Antibody side chains at the surface of a DUF3343 protein

The starting design is an antibody Fv modelled against a DUF3343 domain-containing protein from Eubacteriales, where it sits across a helix and the neighbouring loops. Every structure and outcome described here comes from computational prediction, not from measurement.

Target sequence: MKYIATFYTHFGAFSFHKRLERLGDKSVKLIAAPRKISVSCGTAVSFSQDFAAETMADEDTEAVYLVTDDGFTLIYHNE

Starting design: VH: QVQLQESGPGLVKPSETLSLTCTVSGFSLGMRRFHWVRQAPGKGLEWLGVINTEGVTMYNTPFTSRLTISVDTSKNQFSLKLSSVTAADTAVYYCARSEYPYFPHWGQGTLVTVSS VL: EIVLTQSPDFQSVTPKEKVTITCRASQSVGTGLHWYQQKPDQSPKLLIKHASTLQSGIPSRFSGSGSGTDFTLTINSLEAEDAATYYCQQFVRSEATFGQGTKLEIK

Predicted complex (target, then binder):
């Protein structure tokens, strides 16, 4: 499973990347946000751990998408 | 509540390290962001950097080689260290808490003078 | 880096008049422009967030407008207590920046 998280700020993306490294996701990367996704900040994070909002999201986490063969499925959006 | 407690001197000699602590009251355990901002006498506001409660930092580019911001969550304290200071570092130093993307909460500020 | 340039640097004003201060961003910040008031020997106080939203507890004589690169803070009927320095601020990307400030004094 591959996921993409988007953020309100670059600091949010950087923080999420470090958090997932600490949680043991060896695939986590800072990436350019995919063109099809409308974002506040052009930096996003791709990762492989199943998303758990309670341990992974913070006030900077805008949205999380599941990556599919056909595109992106929204699975989390900050209120 | 106390926004800033004196834990370092208001007078620092050139080439030494400026060290300040910000104590935050009004407990929030979220992954909040805290900032240091300074203001030289008669000048405008200059953002120095940000830290979250996990210890992740980001610094204003000119300060990346001299600035260290740290957090002690058990004490609700955030610290600033600025190495190799000169007279240009004389300023009032504020800590602030953001509510993305603005700063509704500011400390009272503390003057630090760099003088021989 | 996004540079914020305020106008004017200084203005001498009469109570009850309308006062306008501008802030220009070097790049678009959308509506991500915020305004602060700072009185002598005091910390900054948030007035306006997101270009036009009044912060709780701020008098309604203060208002903000604009988007993109051009923003305005307006004081519709100046009171003596409004003598202060005003700053615009953005934090759209990785670094926060402030305008250089606009000082208002009472005639």
């Amino acid at each position: 499973m591959k996921y993409i998280a988007t953020f309100y700020t670059h600091f949010g993306a950087f923080s999420f990347h470090k958090r997932l490294e600490r949680l043991g996701d060896k695939s986590v990367k800072l990436i350019a946000a995919p063109r099809k996704i409308s974002v506040s900040c052009g930096t996003a994070v791709s990762f492989s751990q199943d998303f758990a909002a309670e341990t992974m999201a913070d006030e900077d986490t805008e949205a999380v998408y599941l990556v599919t063969d056909d595109g992106f499925t929204l699975i989390y959006h900050n209120e | 509540q106390v926004q800033l407690q004196e834990s370092g001197p208001g007078l620092v000699k050139p080439s030494e390290t400026l060290s300040l602590t910000c104590t935050v009251s009004g407990f929030s355990l979220g992954m909040r962001r805290f900032h240091w901002v300074r203001q030289a006498p008669g000048k405008g506001l200059e953002w120095l950097g940000v830290i979250n409660t996990e210890g992740v930092t980001m610094y204003n580019t000119p300060f990346t080689s001299r600035l260290t911001i740290s957090v002690d969550t058990s004490k609700n304290q955030f610290s600033l260290k600025l190495s190799s200071v000169t007279a240009a570092d004389t300023a009032v130093y504020y800590c602030a808490r953001s509510e993305y993307p603005y700063f509704p909460h500011w400390g009272q500020g503390t003057l630090v003078t760099v003088s021989s | 880096e996004i540079v914020l340039t305020q106008s004017p640097d200084f203005q001498s004003v009469t109570p009850k008049e309308k006062v306008t201060i501008t802030c220009r961003a070097s790049q678009s910040v959308g509506t991500g422009l915020h305004w602060y008031q700072q009185k002598p020997d005091q910390s900054p106080k948030l007035l306006i967030k997101h270009a036009s939203t009044l912060q709780s507890g701020i008098p309604s004589r203060f208002s903000g407008s604009g988007s993109g690169t051009d923003f305005t803070l307006t004081i519709n009927s100046l009171e003596a207590e409004d003598a202060a320095t005003y700053y615009c601020q953005q934090f759209v990307r990785s670094e926060a920046t402030f305008g250089q400030g606009t000082k208002l004094e009472i005639k």

Binder residues are marked VH or VL and numbered sequentially along each chain; residues without a chain label belong to the target. VH makes most of the contact. VH Arg33, VH Val50, VH Asn52, VH Val56 and VH Met58 gather around Phe11 on the target helix. VH Glu54 forms salt bridges with Arg19 and Arg22, while VH Arg32 and VH Arg33 face an acidic loop containing Glu59 and Asp60. VH Tyr100 lies against Tyr8 and Thr9, and VL Ser94 meets His10. Each variant is compared with the parent sequence, meaning the best design up to that point.

Variant 1. The mutation is VH glutamate 54 to tyrosine, in CDR-H2. The glutamate pairs with Arg19 and Arg22 but also lies near the like charge of Asp58. Predicted binding moves downward, and the parent sequence stays. The tyrosine cannot be placed reliably, so its contacts are unknown. A reasonable inference is that the salt bridges are worth more than any relief from repulsion.

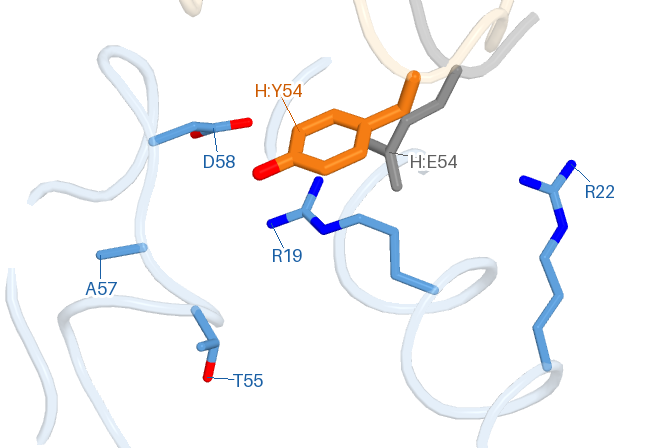
VH glutamate 54 to tyrosine near Arg19, Arg22 and Asp58, with the old side chain gray, the new one orange and target residues blue. Throughout, dashed lines are the polar contacts of just the one model drawn; a bond that most other predictions lack is treated as absent in the text.

Variant 2. In CDR-H3, VH tyrosine 100 to asparagine replaces a ring that rests on Tyr8 and Thr9 and hydrogen bonds to the Tyr8 backbone. In this binder the mutation is a predicted improvement for binding, and it is carried forward. The asparagine still contacts Tyr8, while VL Phe91 now reaches Phe11 and VL Val92 reaches Cys41. Removing the rigid ring may let VL settle closer.

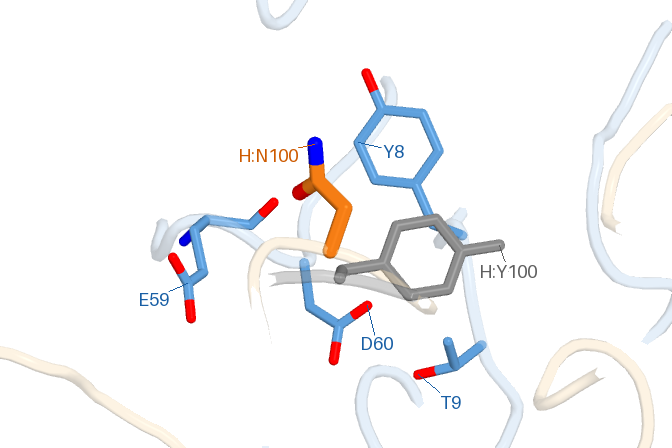
VH tyrosine 100 to asparagine, with target Tyr8, Thr9, Glu59 and Asp60.

Variant 3. VH methionine 31 to isoleucine, in CDR-H1, comes with VL arginine 93 to serine, in CDR-L3. The methionine lies against Arg19 and Asp58, and the arginine only grazes His10. Modelled affinity stands above that of the parent sequence, and both mutations are kept. The isoleucine contacts Asp58, the serine remains marginal at His10, and VH Pro101 gains contact with Thr9. These small shifts do not explain the gain or show which mutation supplies it.

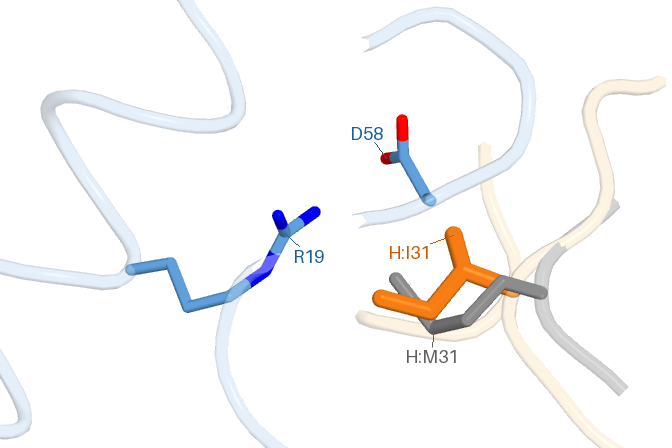
VH methionine 31 to isoleucine, beside target Arg19 and Asp58.

Variant 4. VH arginine 33 to asparagine, in CDR-H1, is paired with VH glutamate 99 to lysine, in CDR-H3. The arginine touches Phe11 and forms salt bridges with Glu59 and Asp60; the glutamate just brushes Glu59. The computed effect on affinity is beneficial, and both enter the parent sequence. The asparagine keeps Phe11 and hydrogen bonds to Asp60, while the lysine hardly reaches Glu59. VH Ile31 gains contact with Arg19, and VH Pro101 with Tyr8. Removing a negative charge beside the acidic loop could help, although the two contributions cannot be separated.

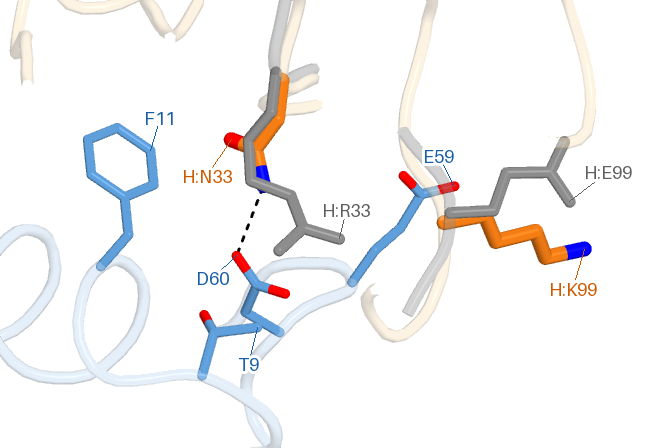
VH arginine 33 to asparagine and VH glutamate 99 to lysine, with target Thr9, Phe11, Glu59 and Asp60.

Variant 5. VL serine 93 to tyrosine enlarges a residue at the fringe of His10. Predicted binding shows no clear movement, so the serine remains. The tyrosine makes equally little contact, which suggests that this side chain lies largely outside the interface.

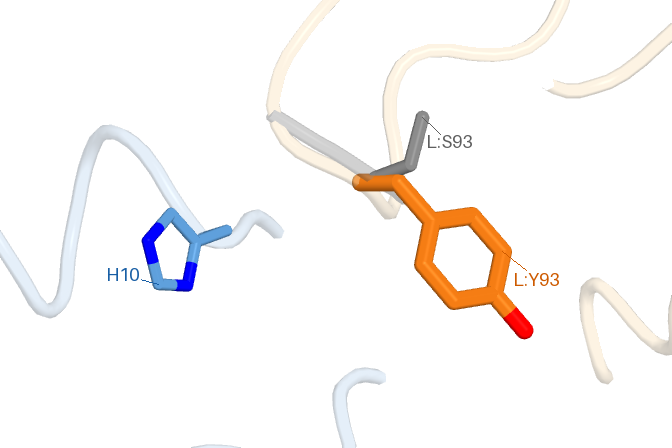
VL serine 93 to tyrosine, near target His10.

Variant 6. CDR-L3 receives VL phenylalanine 91 to leucine and VL valine 92 to serine. The phenylalanine rests against Thr9 and Phe11, and the valine shares a backbone hydrogen bond with His10. Together they are a predicted setback for binding, and neither is kept. The leucine reaches Thr9 but not Phe11, and the serine makes only glancing contacts, without the hydrogen bond. Either the lost aromatic packing or a loosened backbone could be responsible.

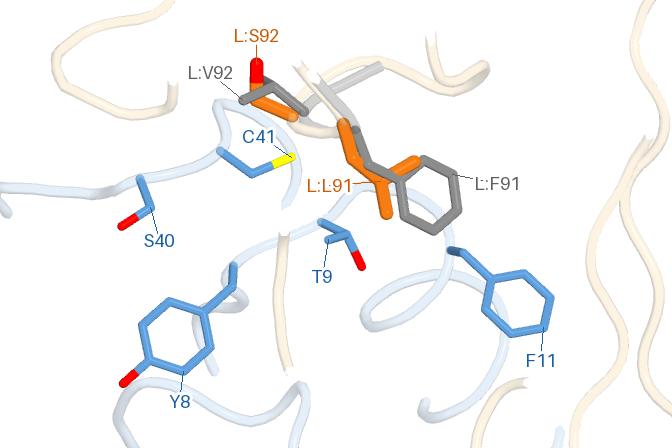
VL phenylalanine 91 to leucine and VL valine 92 to serine, with target Tyr8, Thr9, Phe11, Ser40 and Cys41.

Variant 7. VH asparagine 33 to lysine puts a positive charge where the amide contacts Phe11 and hydrogen bonds to Asp60. Expected affinity stands about level with that of the parent sequence, which keeps the asparagine. The lysine retains Phe11 and forms a salt bridge with Asp60. The cost of stripping water from the charges may offset their attraction, leaving a neutral hydrogen bond just as useful.

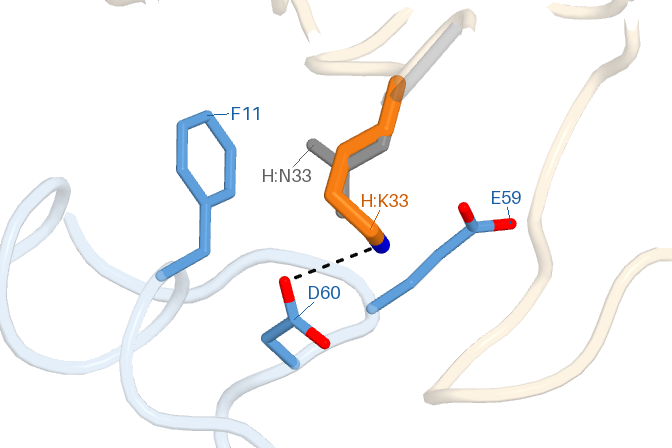
VH asparagine 33 to lysine, with target Phe11, Glu59 and Asp60.

Variant 8. VH proline 101 to leucine changes a CDR-H3 residue lying on Tyr8 and Thr9. No appreciable effect on affinity is expected, and the mutation is set aside. The leucine contacts only Thr9. VH Asn100 gains a hydrogen bond to Asp60, but VL Phe91 loses Thr9 and VL Val92 loses its backbone bond to His10, so gains and losses plausibly cancel.

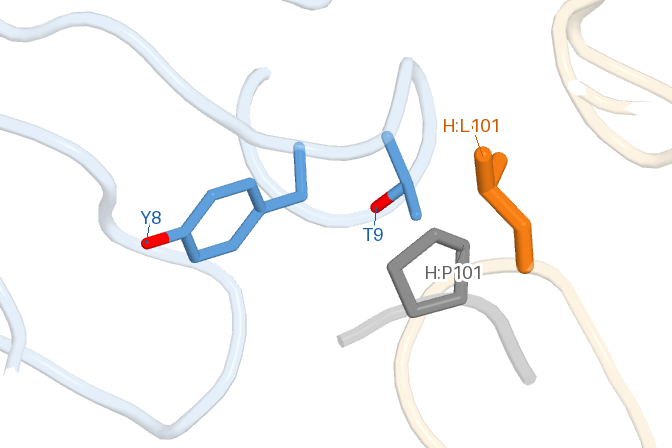
VH proline 101 to leucine, beside target Tyr8 and Thr9.

Variant 9. VH glutamate 54 to tyrosine returns in the current parent sequence, where the glutamate still pairs with Arg19 and Arg22. The predicted direction for binding is downward, and the glutamate stays. The tyrosine lies against Arg19 and its backbone hydrogen bonds to Arg22, but both salt bridges are gone. VH Val56 also trades Lys18 for Ser15, and VH Pro101 loses Tyr8. Neutral contacts seem a poor substitute for charge pairing at this basic patch.

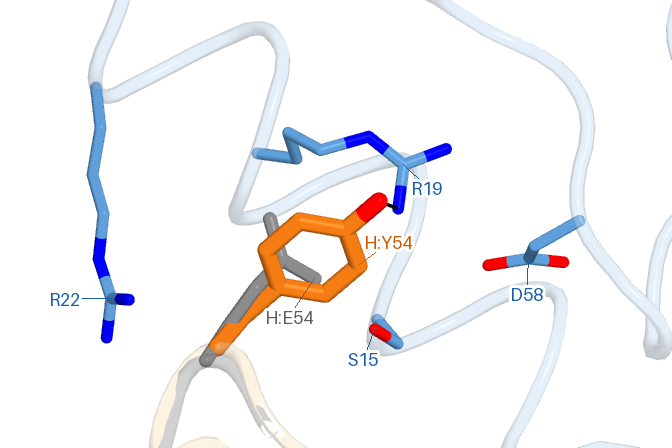
VH glutamate 54 to tyrosine, with target Ser15, Arg19, Arg22 and Asp58.

Variant 10. VH proline 101 to glycine removes the ring that contacts Tyr8 and Thr9. Introduced here, it improves modelled binding and is carried forward. The glycine itself scarcely meets the target, but VH Lys99 now rests on Glu59, and VH Asn100 gains a hydrogen bond to Asn78 and a backbone-to-backbone bond with Glu59. Glycine probably allows a loop shape that neither proline nor leucine adopts easily, letting its neighbours do the work.

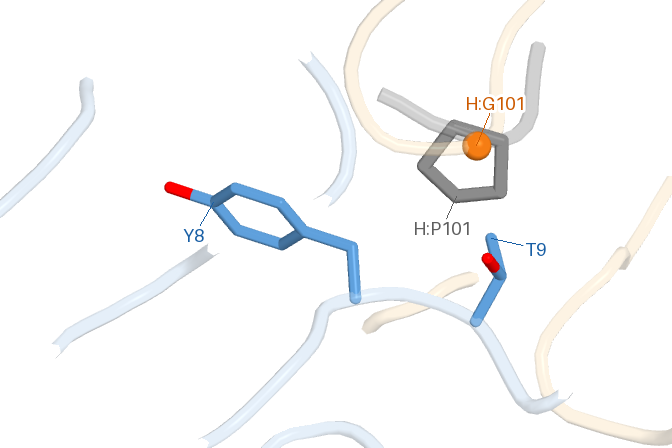
VH proline 101 to glycine, beside target Tyr8 and Thr9.

Variant 11. The mutations are VH asparagine 100 to lysine, VH proline 104 to aspartate and VL valine 92 to isoleucine. The asparagine touches Tyr8 and hydrogen bonds with Glu59, Asn78 and Glu79. The proline has no lasting target contact, and the valine bonds to the His10 backbone and touches Cys41. Predicted affinity stands above that of the parent sequence, and all three are adopted. The lysine keeps Tyr8, bonds through its own backbone to Asp60, and hydrogen bonds to the Glu79 backbone. The aspartate makes no steady contact, and the isoleucine keeps the His10 bond but leaves Cys41. VH Tyr102 loses its bond to Glu79, and VL His50 loses Tyr8. Lysine may suit these acidic surroundings, but no single mutation can take the credit.

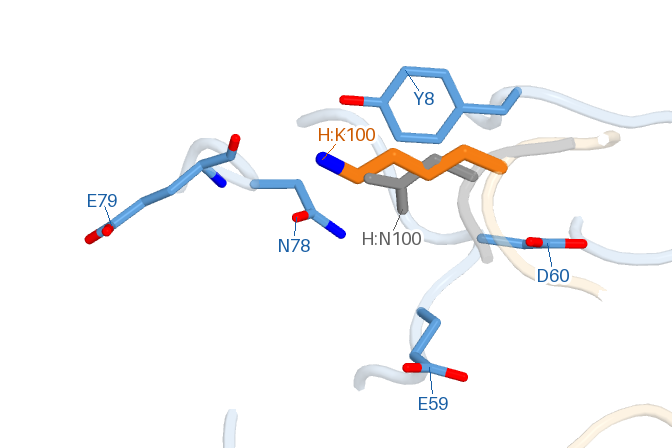
VH asparagine 100 to lysine, with target Tyr8, Glu59, Asp60, Asn78 and Glu79.

Variant 12. VH arginine 97 to asparagine replaces a CDR-H3 residue that forms a salt bridge with Glu59. The computed effect on affinity is negligible, and the arginine remains. The asparagine has no persistent contact, and VH Arg32 also leaves Glu59. This salt bridge therefore appears dispensable, though the contacts do not show why.

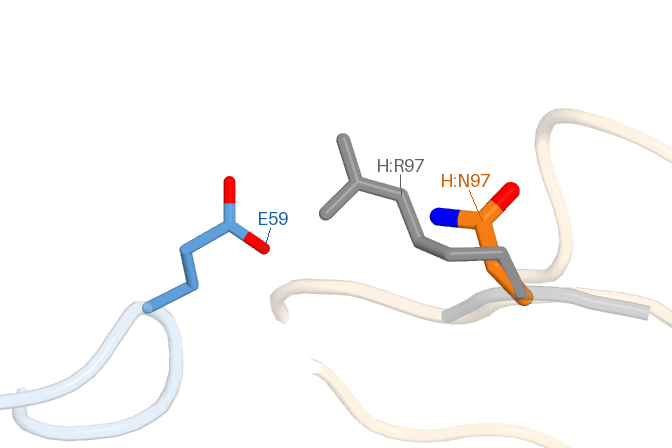
VH arginine 97 to asparagine, near target Glu59.

Variant 13. VH isoleucine 31 to tyrosine accompanies VH methionine 58 to phenylalanine. The isoleucine contacts Arg19 and Asp58, while the methionine, in CDR-H2, covers His10, Phe11 and Phe14. Predicted binding holds roughly steady, and neither is retained. Both rings preserve those contacts, and the tyrosine adds a hydrogen bond to the Thr55 backbone. However, VH Arg32 loses Glu59 and VL Ser94 loses His10, which may balance the addition.

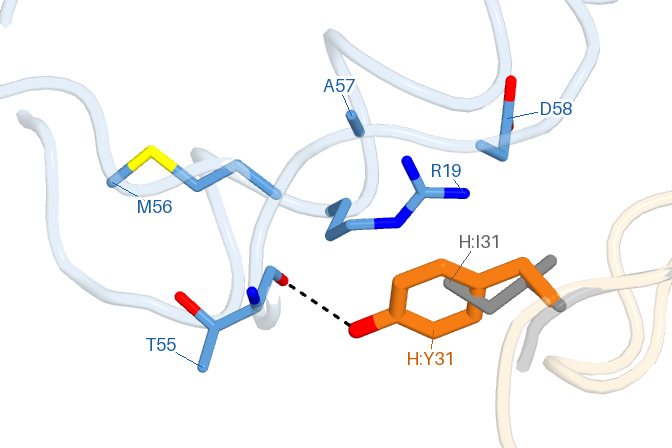
VH isoleucine 31 to tyrosine, with target Arg19, Thr55 and Asp58.

Variant 14. VH glutamate 54 to tryptophan and VL serine 93 to glutamine alter, respectively, the partner of Arg19 and Arg22 and a residue skimming His10. The pair is an expected setback for binding and is dropped. The tryptophan rests on Arg19 and bonds through its backbone to Arg22, while the glutamine stays peripheral. The missing salt bridges are the likelier cause, given the tyrosine results at VH position 54, although this variant does not isolate them.

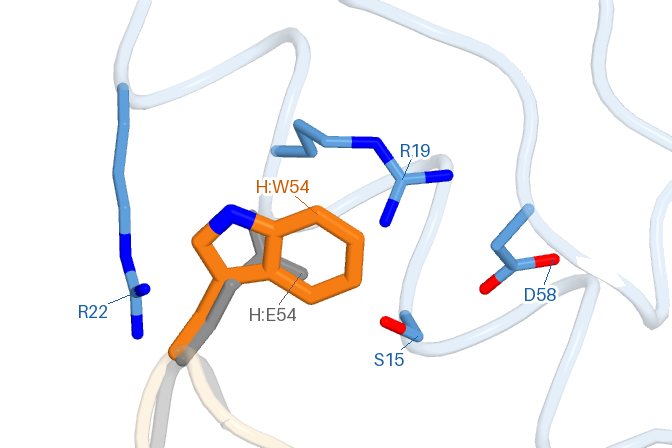
VH glutamate 54 to tryptophan, with target Ser15, Arg19, Arg22 and Asp58.

Variant 15. VH lysine 99 to asparagine removes the charge from a side chain lying against Glu59. Modelled affinity stands about level with that of the parent sequence, so the lysine stays. The asparagine contacts Glu59 too, suggesting that a positive charge is not required here.

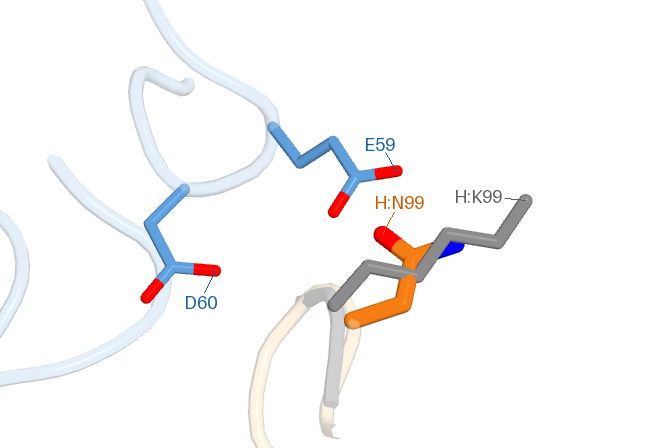
VH lysine 99 to asparagine, near target Glu59 and Asp60.

The best design overall is variant 11, which is predicted to bind far better than the start and has a confidently modelled interface. It differs from the start by Ile31, Asn33, Lys99, Lys100, Gly101 and Asp104 in VH, and by Ile92 and Ser93 in VL.

Final design: VH: QVQLQESGPGLVKPSETLSLTCTVSGFSLGIRNFHWVRQAPGKGLEWLGVINTEGVTMYNTPFTSRLTISVDTSKNQFSLKLSSVTAADTAVYYCARSKKGYFDHWGQGTLVTVSS VL: EIVLTQSPDFQSVTPKEKVTITCRASQSVGTGLHWYQQKPDQSPKLLIKHASTLQSGIPSRFSGSGSGTDFTLTINSLEAEDAATYYCQQFISSEATFGQGTKLEIK

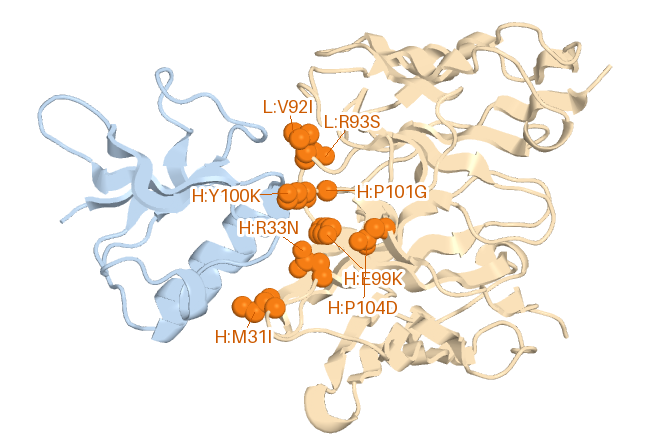
The whole final complex, with the target pale blue, the binder pale orange and side chains that differ from the start as orange spheres.

Against this target, the predictions favor a largely hydrophobic cradle for Phe11 and Phe14, built from VH Val50, VH Val56, VH Met58 and VL Phe91. At its edges, VH Asn52 hydrogen bonds to Ser15, and asparagine or lysine at VH position 33 engages Asp60. The clearest preference is for the acidic VH Glu54 opposite Arg19 and Arg22.

In CDR-H3, they favor glycine at VH position 101 and a polar, nonaromatic residue at VH position 100, while positive charge at either VH position 97 or 99 appears optional. VL position 92 seems best served by valine or isoleucine, with the backbone bond to His10 intact, and VL position 93 accepts serine or tyrosine alike. The predictions argue against an aromatic residue at VH position 54, tyrosine at VH position 100, and trimming VL positions 91 and 92 together.